# Designing a minibinder for NADH-quinone oxidoreductase subunit C

How do you cover an oily protein surface without stranding the charges around it? That is the problem at this site on NADH-quinone oxidoreductase subunit C from Terriglobia. The target's W113, L121, L146 and the stretch from L135 to P138 offer nonpolar surface, while its R116 and E117 place opposite charges close by.

Target sequence: MLPDNLKDMAVPAAIEAWDSAVVTGGSHEFGETLLFVQPERIVAVCQYLKTQLKFERLSGVTCIDRFPAEPRFEVLYLLHSIARNERLKLKVALGSDAPQVESVTAVWAGADWYEREVFDLFGVKFHNHPNLKRLMMPEDWEGHPLRKDFPVHGHKYSYQND

Starting binder: ESLIERYAREFQELVEEFIEDPENREELLRLFAERFRNPEGMSDSDLFRSFIKIHRRLVRILPDEGPDSERPEELFEKIREIFRRQ

In silico complex, binder last:
């Protein structure tokens, strides 16, 4: 459900009118709009935003580990419309048990590297990603280094989050 | 040879080989110099955080249209080899 303070904004209102089940929350702070999106809707809303609202650029995908909170993981998508001169942030919230969401590489091929980084460092799986494998860590590396509960004891590769 | 010394030696070579845009090269080398200003005082945790920071910047600097780009993949393979040799 779209928060009241966003109902008069063009992009949030357009998404709500297009599909009222997509947005579950959001905020507008420091000149930037953030929308929480149902995870199962992420590809559809990204396709809509790209094709109908001219968000032609995905400038990043990252992740926040809210451990010990549940849902534990928030995947953050940074969208940009040059034509509209507008930025938009989307978040999907994923539980700690087998965090997974559909890949947006079908919408922006450039998501490939960003999603591999999130998979590698946080352990979120991206369904239908064309080549989902670790990016920074070796293939046989155990664990996901940016998880807040990643063990730091006694290993060179066991580090705290940045 | 420590991981810091190995990474420092190889990083400049990788940036010069794989990052063609001079402004991006300068940005990466500047970030590296900032993160590794005092390598003797860095804990293993500091080292790892610094590698993560630089790698995340690298991912954002190397825009990629999809999986058929081979130069960024080759770069990341060489970075993985540095870690593997530890």
């Amino acid at each position: 459900m779209l928060p009241d303070n966003l109902k008069d904004m063009a992009v949030p209102a357009a998404i709500e009118a297009w599909d009222s089940a997509v947005v579950t929350g959001g905020s507008h702070e420091f000149g930037e709009t953030l929308l929480f999106v149902q995870p199962e809707r992420i590809v559809a809303v990204c396709q809509y935003l790209k094709t109908q609202l001219k968000f032609e650029r995905l400038s990043g995908v990252t992740c926040i580990d809210r451990f010990p909170a549940e849902p534990r993981f928030e995947v953050l998508y940074l969208l940009h419309s040059i034509a509209r001169n507008e930025r938009l942030k989307l978040k999907v919230a994923l539980g700690s048990d087998a965090p997974q969401v559909e890949s947006v590489t079908a919408v922006w091929a450039g998501a490939d590297w960003y999603e591999r980084e999130v998979f590698d460092l946080f352990g979120v799986k991206f369904h239908n990603h064309p080549n989902l494998k670790r990016l920074m860590m070796p293939e046989d590396w155990e664990g996901h280094p940016l998880r807040k509960d990643f063990p730091v004891h006694g290993h060179k590769y066991s580090y705290q989050n940045d | 040879e420590s991981l810091i010394e190995r990474y420092a030696r190889e990083f400049q070579e990788l940036v010069e080989e794989f990052i063609e845009d001079p402004e991006n090269r300068e940005e990466l080398l500047r970030l590296f110099a900032e993160r590794f200003r005092n390598p003797e005082g860095m804990s293993d945790s500091d080292l790892f955080r610094s590698f993560i920071k630089i790698h995340r910047r690298l991912v954002r600097i190397l825009p990629d249209e999809g999986p058929d780009s081979e130069r960024p993949e080759e770069l990341f393979e060489k970075i993985r080899e540095i870690f593997r040799r530890q």

The binder has 86 residues and meets the target through helices 3 and 4. Residues numbered above 100 belong to the target, and lower numbers are the binder's unless stated. Every structure here is predicted, and every verdict on binding is computed from those structures rather than measured. Each round mutates the best design so far, called the template.

## Round 1: R56H and E73Q

The predicted effect of R56H and E73Q on affinity is negligible, so the template stays. On helix 3, R56 hydrogen-bonds to the target's T62, forms a salt bridge with E117 and touches L146. The shorter histidine keeps only a contact with E117. On helix 4, neutral Q73 gives up the glutamate's salt bridges to R116 and K133. The binder shifts and finds new contacts with V152, L146 and W113, which may offset these losses.

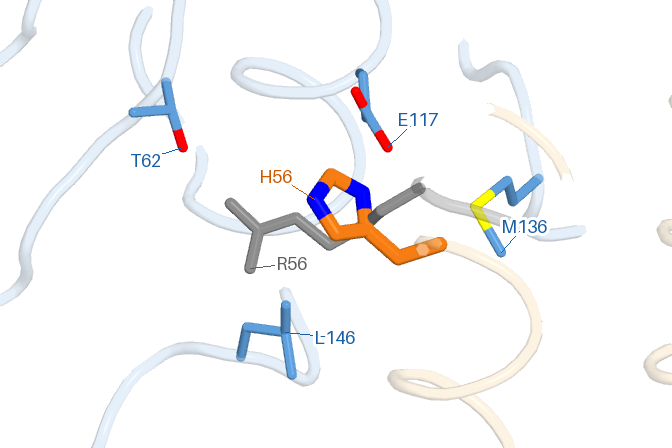
R56H beside target T62, E117, M136 and L146, with the old side chain gray, the new one orange and target residues blue. The close-ups each come from a single predicted structure, whose polar contacts are dashed; the discussion ignores those that don't recur across predictions.

## Round 2: F48Y

F48Y is predicted to destabilize the complex and is dropped. F48, on helix 3, lies against M137, W141, P145 and Y159. Tyrosine adds just a hydroxyl, yet the binder can no longer be placed reliably. A polar tip may fit poorly in this largely nonpolar patch, though there is no trustworthy structure to check.

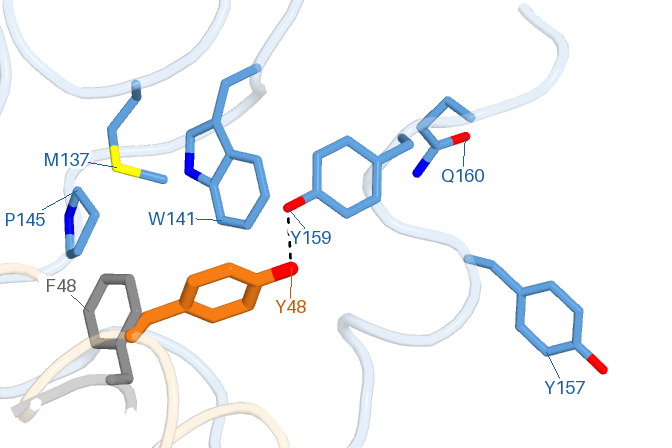
F48Y with target M137, W141, P145 and Y159.

## Round 3: H55G and R80K

For H55G with R80K, the model expects binding to rise, and this becomes the template. H55, on helix 3, rests on L135 and M136, whereas glycine only grazes M136. On helix 4, K80 preserves the arginine's packing along L135 to P138, moves its backbone hydrogen bond from L135 to R134, and adds a salt bridge to E139. Either the new charge pair or the removal of a polar ring from an oily surface could explain the gain.

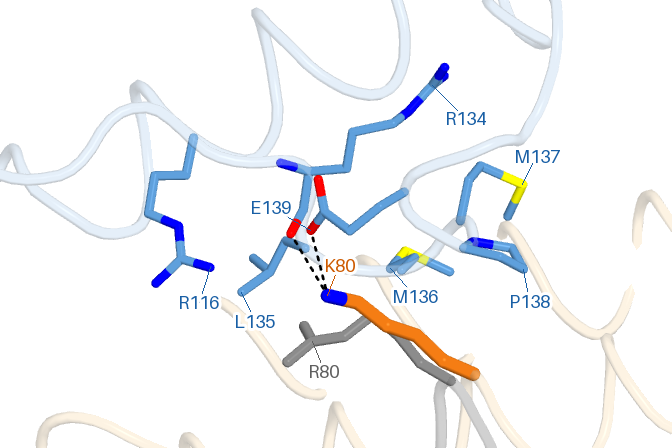
R80K with target R116 and the stretch from R134 to E139.

## Round 4: P63M and K80R

In the prediction, P63M with K80R seems to help, and both carry forward. P63, on helix 3, has no lasting target contact, but methionine's flexible, nonpolar chain reaches W113. The restored R80 trades the E139 salt bridge for its original hydrogen bond to the L135 backbone. Covering more of the tryptophan is a plausible benefit, although the binder also shifts and neither mutation is tested alone.

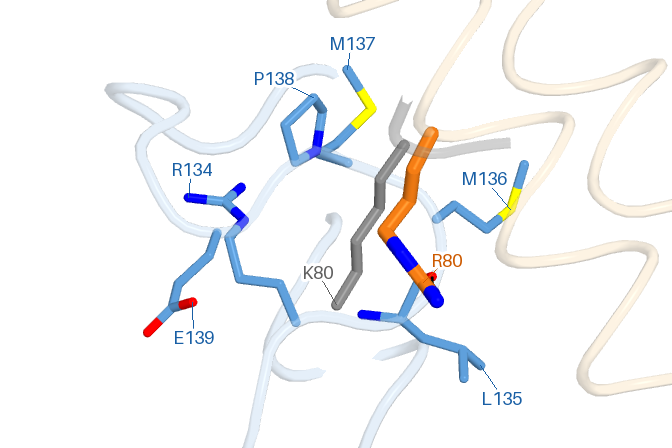
K80R along target R134 to E139.

## Round 5: R49F and I52F

The sequence containing R49F and I52F is predicted to bind far more loosely and is discarded. In the template's helix 3, R49 hydrogen-bonds to the P145 backbone and I52 nestles among L121, M137 and L146. The variant has no reliable docked position. Phenylalanine cannot donate that hydrogen bond, and its ring may be too bulky for the space I52 fills.

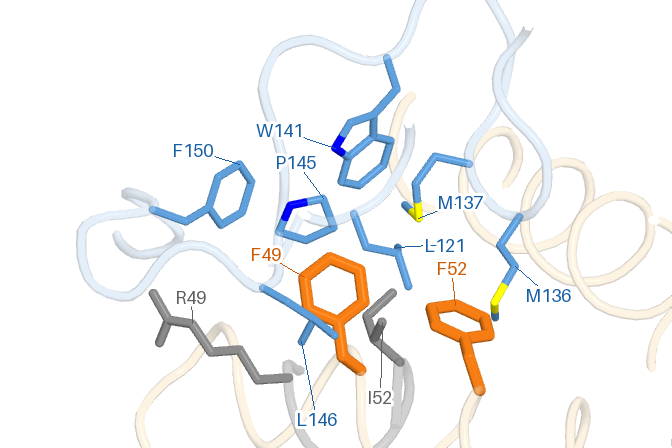
I52F and R49F laid onto the earlier design's pose, near target L121, M137, P145 and L146.

## Round 6: P39A

In the presence of P39A, modelled binding appears enhanced, so the alanine joins the template. Neither residue at this loop position makes a steady contact with the target. A salt bridge between E73 and R116 appears elsewhere. Removing proline's backbone constraint might let the helices settle differently, but the local contacts do not explain the gain.

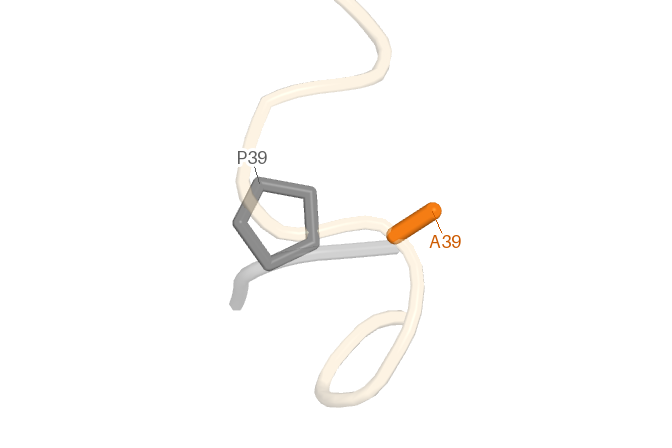
P39A, with no target residue close enough to draw.

## Round 7: F48L

The expected effect of F48L on affinity is detrimental, and F48 stays. Here the phenylalanine sits on W141, while leucine touches M137, P145 and F150 as well. However, the binder moves, F76 leaves W113 and L135, and the E73 salt bridge to R116 breaks. The ring probably helps set the binding orientation, so extra local contacts can carry a distant cost.

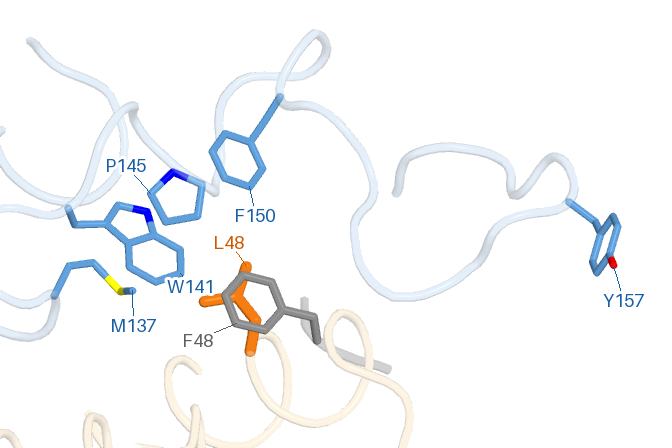
F48L among target M137, W141, P145 and F150.

## Round 8: D44N and G55L

D44N with G55L is predicted to stabilize the complex, giving a new template. Residue 44, on helix 3, loses its charge and remains peripheral, brushing Y159 instead of Q160. Leucine at 55 packs against M136, which glycine hardly reaches. It also favors a helix more than glycine does, making it the likelier contributor, though the pair is not separated.

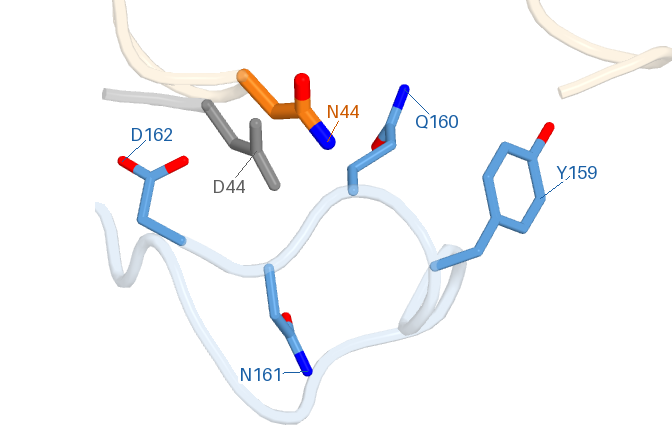
D44N near target Y159 and Q160.

## Round 9: R56K and R80Y

For R56K with R80Y, the model expects binding to fall sharply, and neither is kept. K56 retains the links to the target's T62 and E117 but loses the arginine's packing on M136 and L146. Y80 touches only P138, giving up the L135 hydrogen bond and the rest of the packing along that loop. These arginines seem useful for their long reach and packing surface as well as their polar tips.

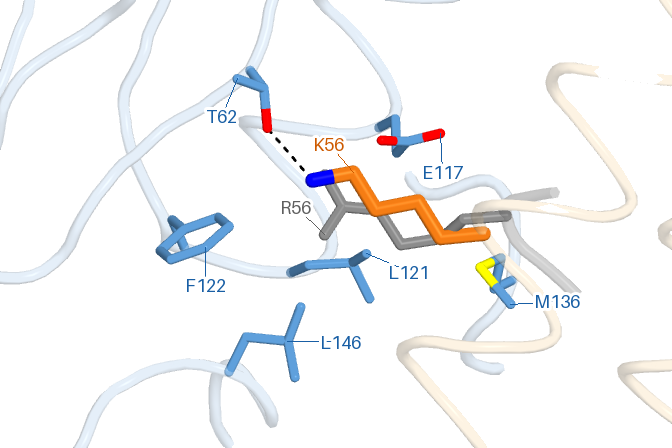
R56K with target T62, E117, L121, M136 and L146.

## Round 10: M63D and R80S

The M63D and R80S change seems to hurt predicted binding, leaving the template as it is. D63 still meets W113, but a carboxylate is a poor partner for a largely nonpolar ring. S80 makes a backbone-to-backbone hydrogen bond with M136, yet is too short to lie along the loop as arginine does. Either change could be responsible.

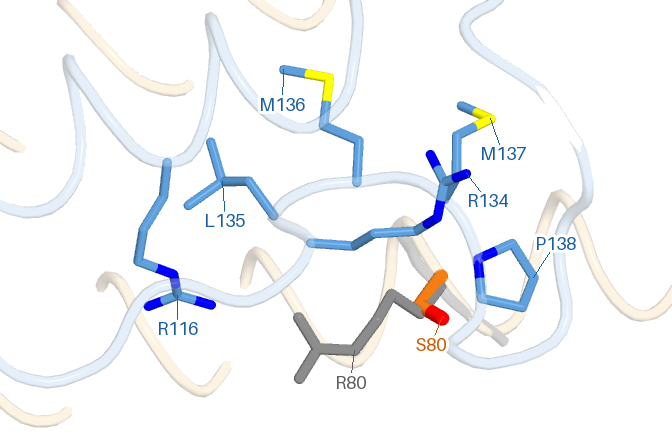
R80S beside target L135, M136, M137 and P138.

## Round 11: F48W and R80Y

The sequence containing F48W and R80Y is expected to bind much more loosely and is set aside. W48 keeps the contacts with W141 and P145 and adds F150, while Y80 again reaches only P138. Two large setbacks now share R80Y, which casts suspicion on the tyrosine without clearing the tryptophan.

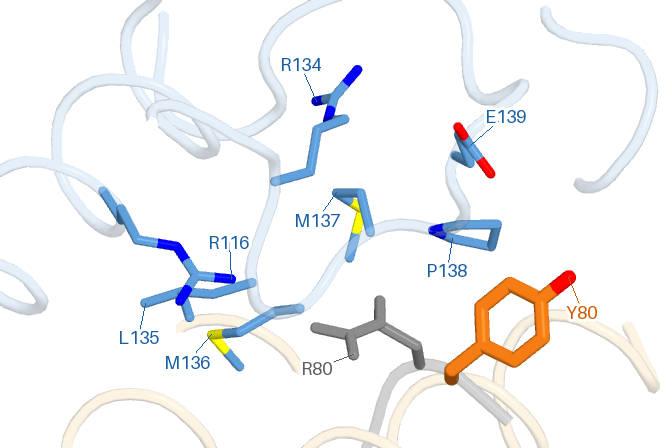
R80Y beside target L135, M136, M137 and P138.

## Round 12: N44D and R49Y

With N44D and R49Y, modelled binding appears essentially unaffected, so the template stands. D44 only skims Y157, and Y49 exchanges the arginine's contact with L146 for F150 and P151. Both positions look tolerant. Since 49 accepts an aromatic ring here, I52F becomes the stronger suspect in round 5.

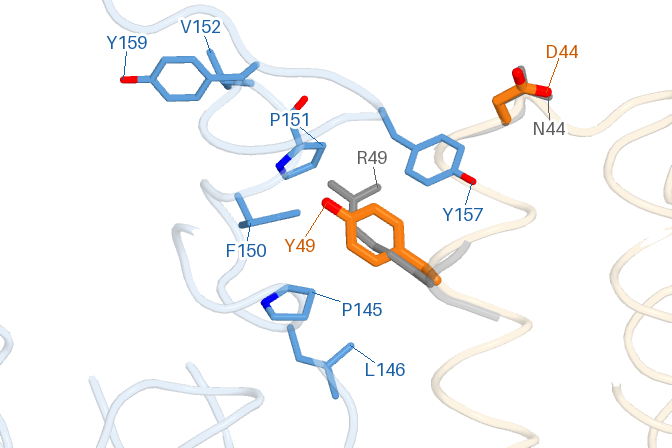
R49Y and N44D near target L146, F150, P151, Y157 and Y159.

## Round 13: R56Y and R60K

The predicted effect of R56Y and R60K on affinity is strongly detrimental, and both are dropped. In the template, both helix 3 arginines form salt bridges with E117. Y56 touches W113 and E117 but loses the hydrogen bond to the target's T62 and the packing on L121, M136 and L146. K60 merely grazes W113 and the target's S59. E117 is left against the binder without either charged partner, a likely source of the penalty.

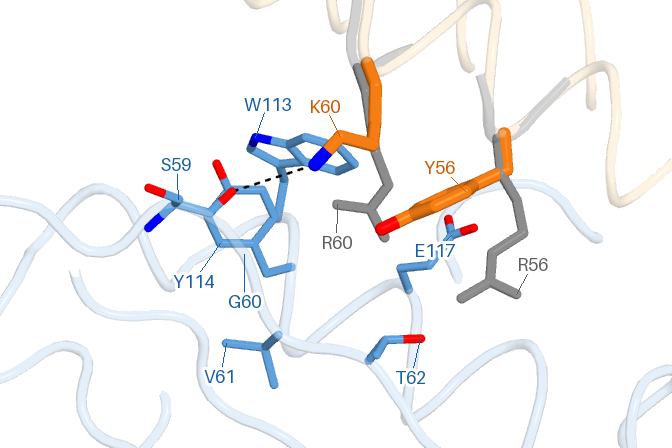
R56Y and R60K with target S59, T62, W113 and E117.

## Round 14: F76Q and F83Q

F76Q with F83Q is predicted to destabilize the complex greatly, so both helix 4 phenylalanines remain. The glutamines keep the same packing partners: W113 and L135 for 76, M137 and P138 for 83. Q76 even gains a hydrogen bond to R116, though residue 83 loses its backbone bond to Y157. Polar amides probably cover these oily surfaces less favorably than rings do.

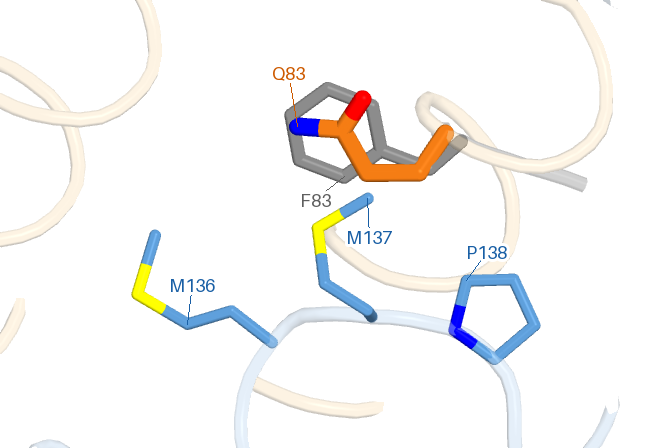
F83Q against target M136, M137 and P138.

## Round 15: I52V and F76W

For I52V with F76W, the model expects binding to hold, and the template is retained. The smaller V52 keeps L121 and L146 but lets go of M137 and P145. W76 covers W113 and L135 just as phenylalanine does. Both mutations conserve nonpolar character, which may be why the pair is tolerated.

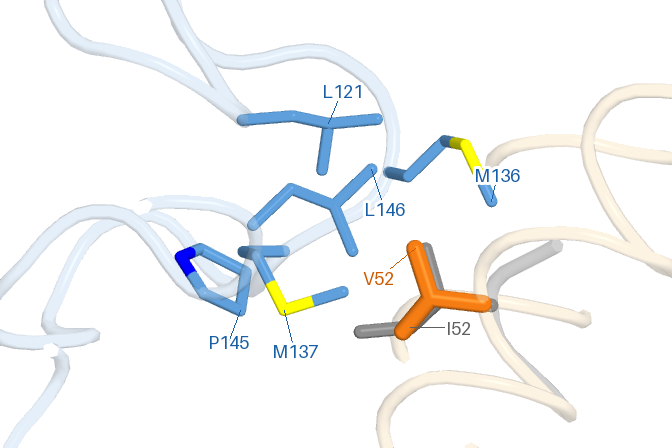
I52V among target L121, M137, P145 and L146.

## The resulting design

The best design is the template from round 8, which differs from the start by P39A, D44N, H55L and P63M. Its predicted binding is far better than the starting binder's, and its interface is modelled with confidence.

Final binder: ESLIERYAREFQELVEEFIEDPENREELLRLFAERFRNAEGMSNSDLFRSFIKILRRLVRILMDEGPDSERPEELFEKIREIFRRQ

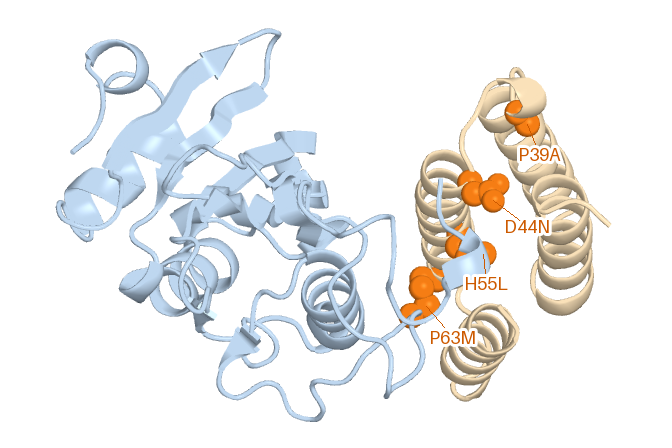
The final complex, with the target pale blue, the binder pale orange and side chains that differ from the start shown as orange spheres.

## What this target wants

The predictions favor broad nonpolar coverage. On helix 3, that means phenylalanine at 48 against W141 and P145, a compact branched residue at 52 against L121 and L146, leucine at 55 on M136, and methionine at 63 on W113. On helix 4, they favor aromatic rings at 76, over W113 and L135, and at 83, over M137 and P138.

They also favor long, basic side chains that can both pack and make polar bonds. R56 and R60 pair with E117, although round 1 shows that a shifted binder can manage without R56. Arginine or lysine at 80 follows the loop from L135 to P138. Away from the interface, alanine is preferred to proline at 39, while 44 and 49 appear to allow some freedom.

The models argue against tyrosine or leucine at 48. From paired mutations, and so less certainly, they also warn against a bulky ring at 52, tyrosine or serine at 80, removing both salt bridges to E117, and polar replacements at 63, 76 and 83.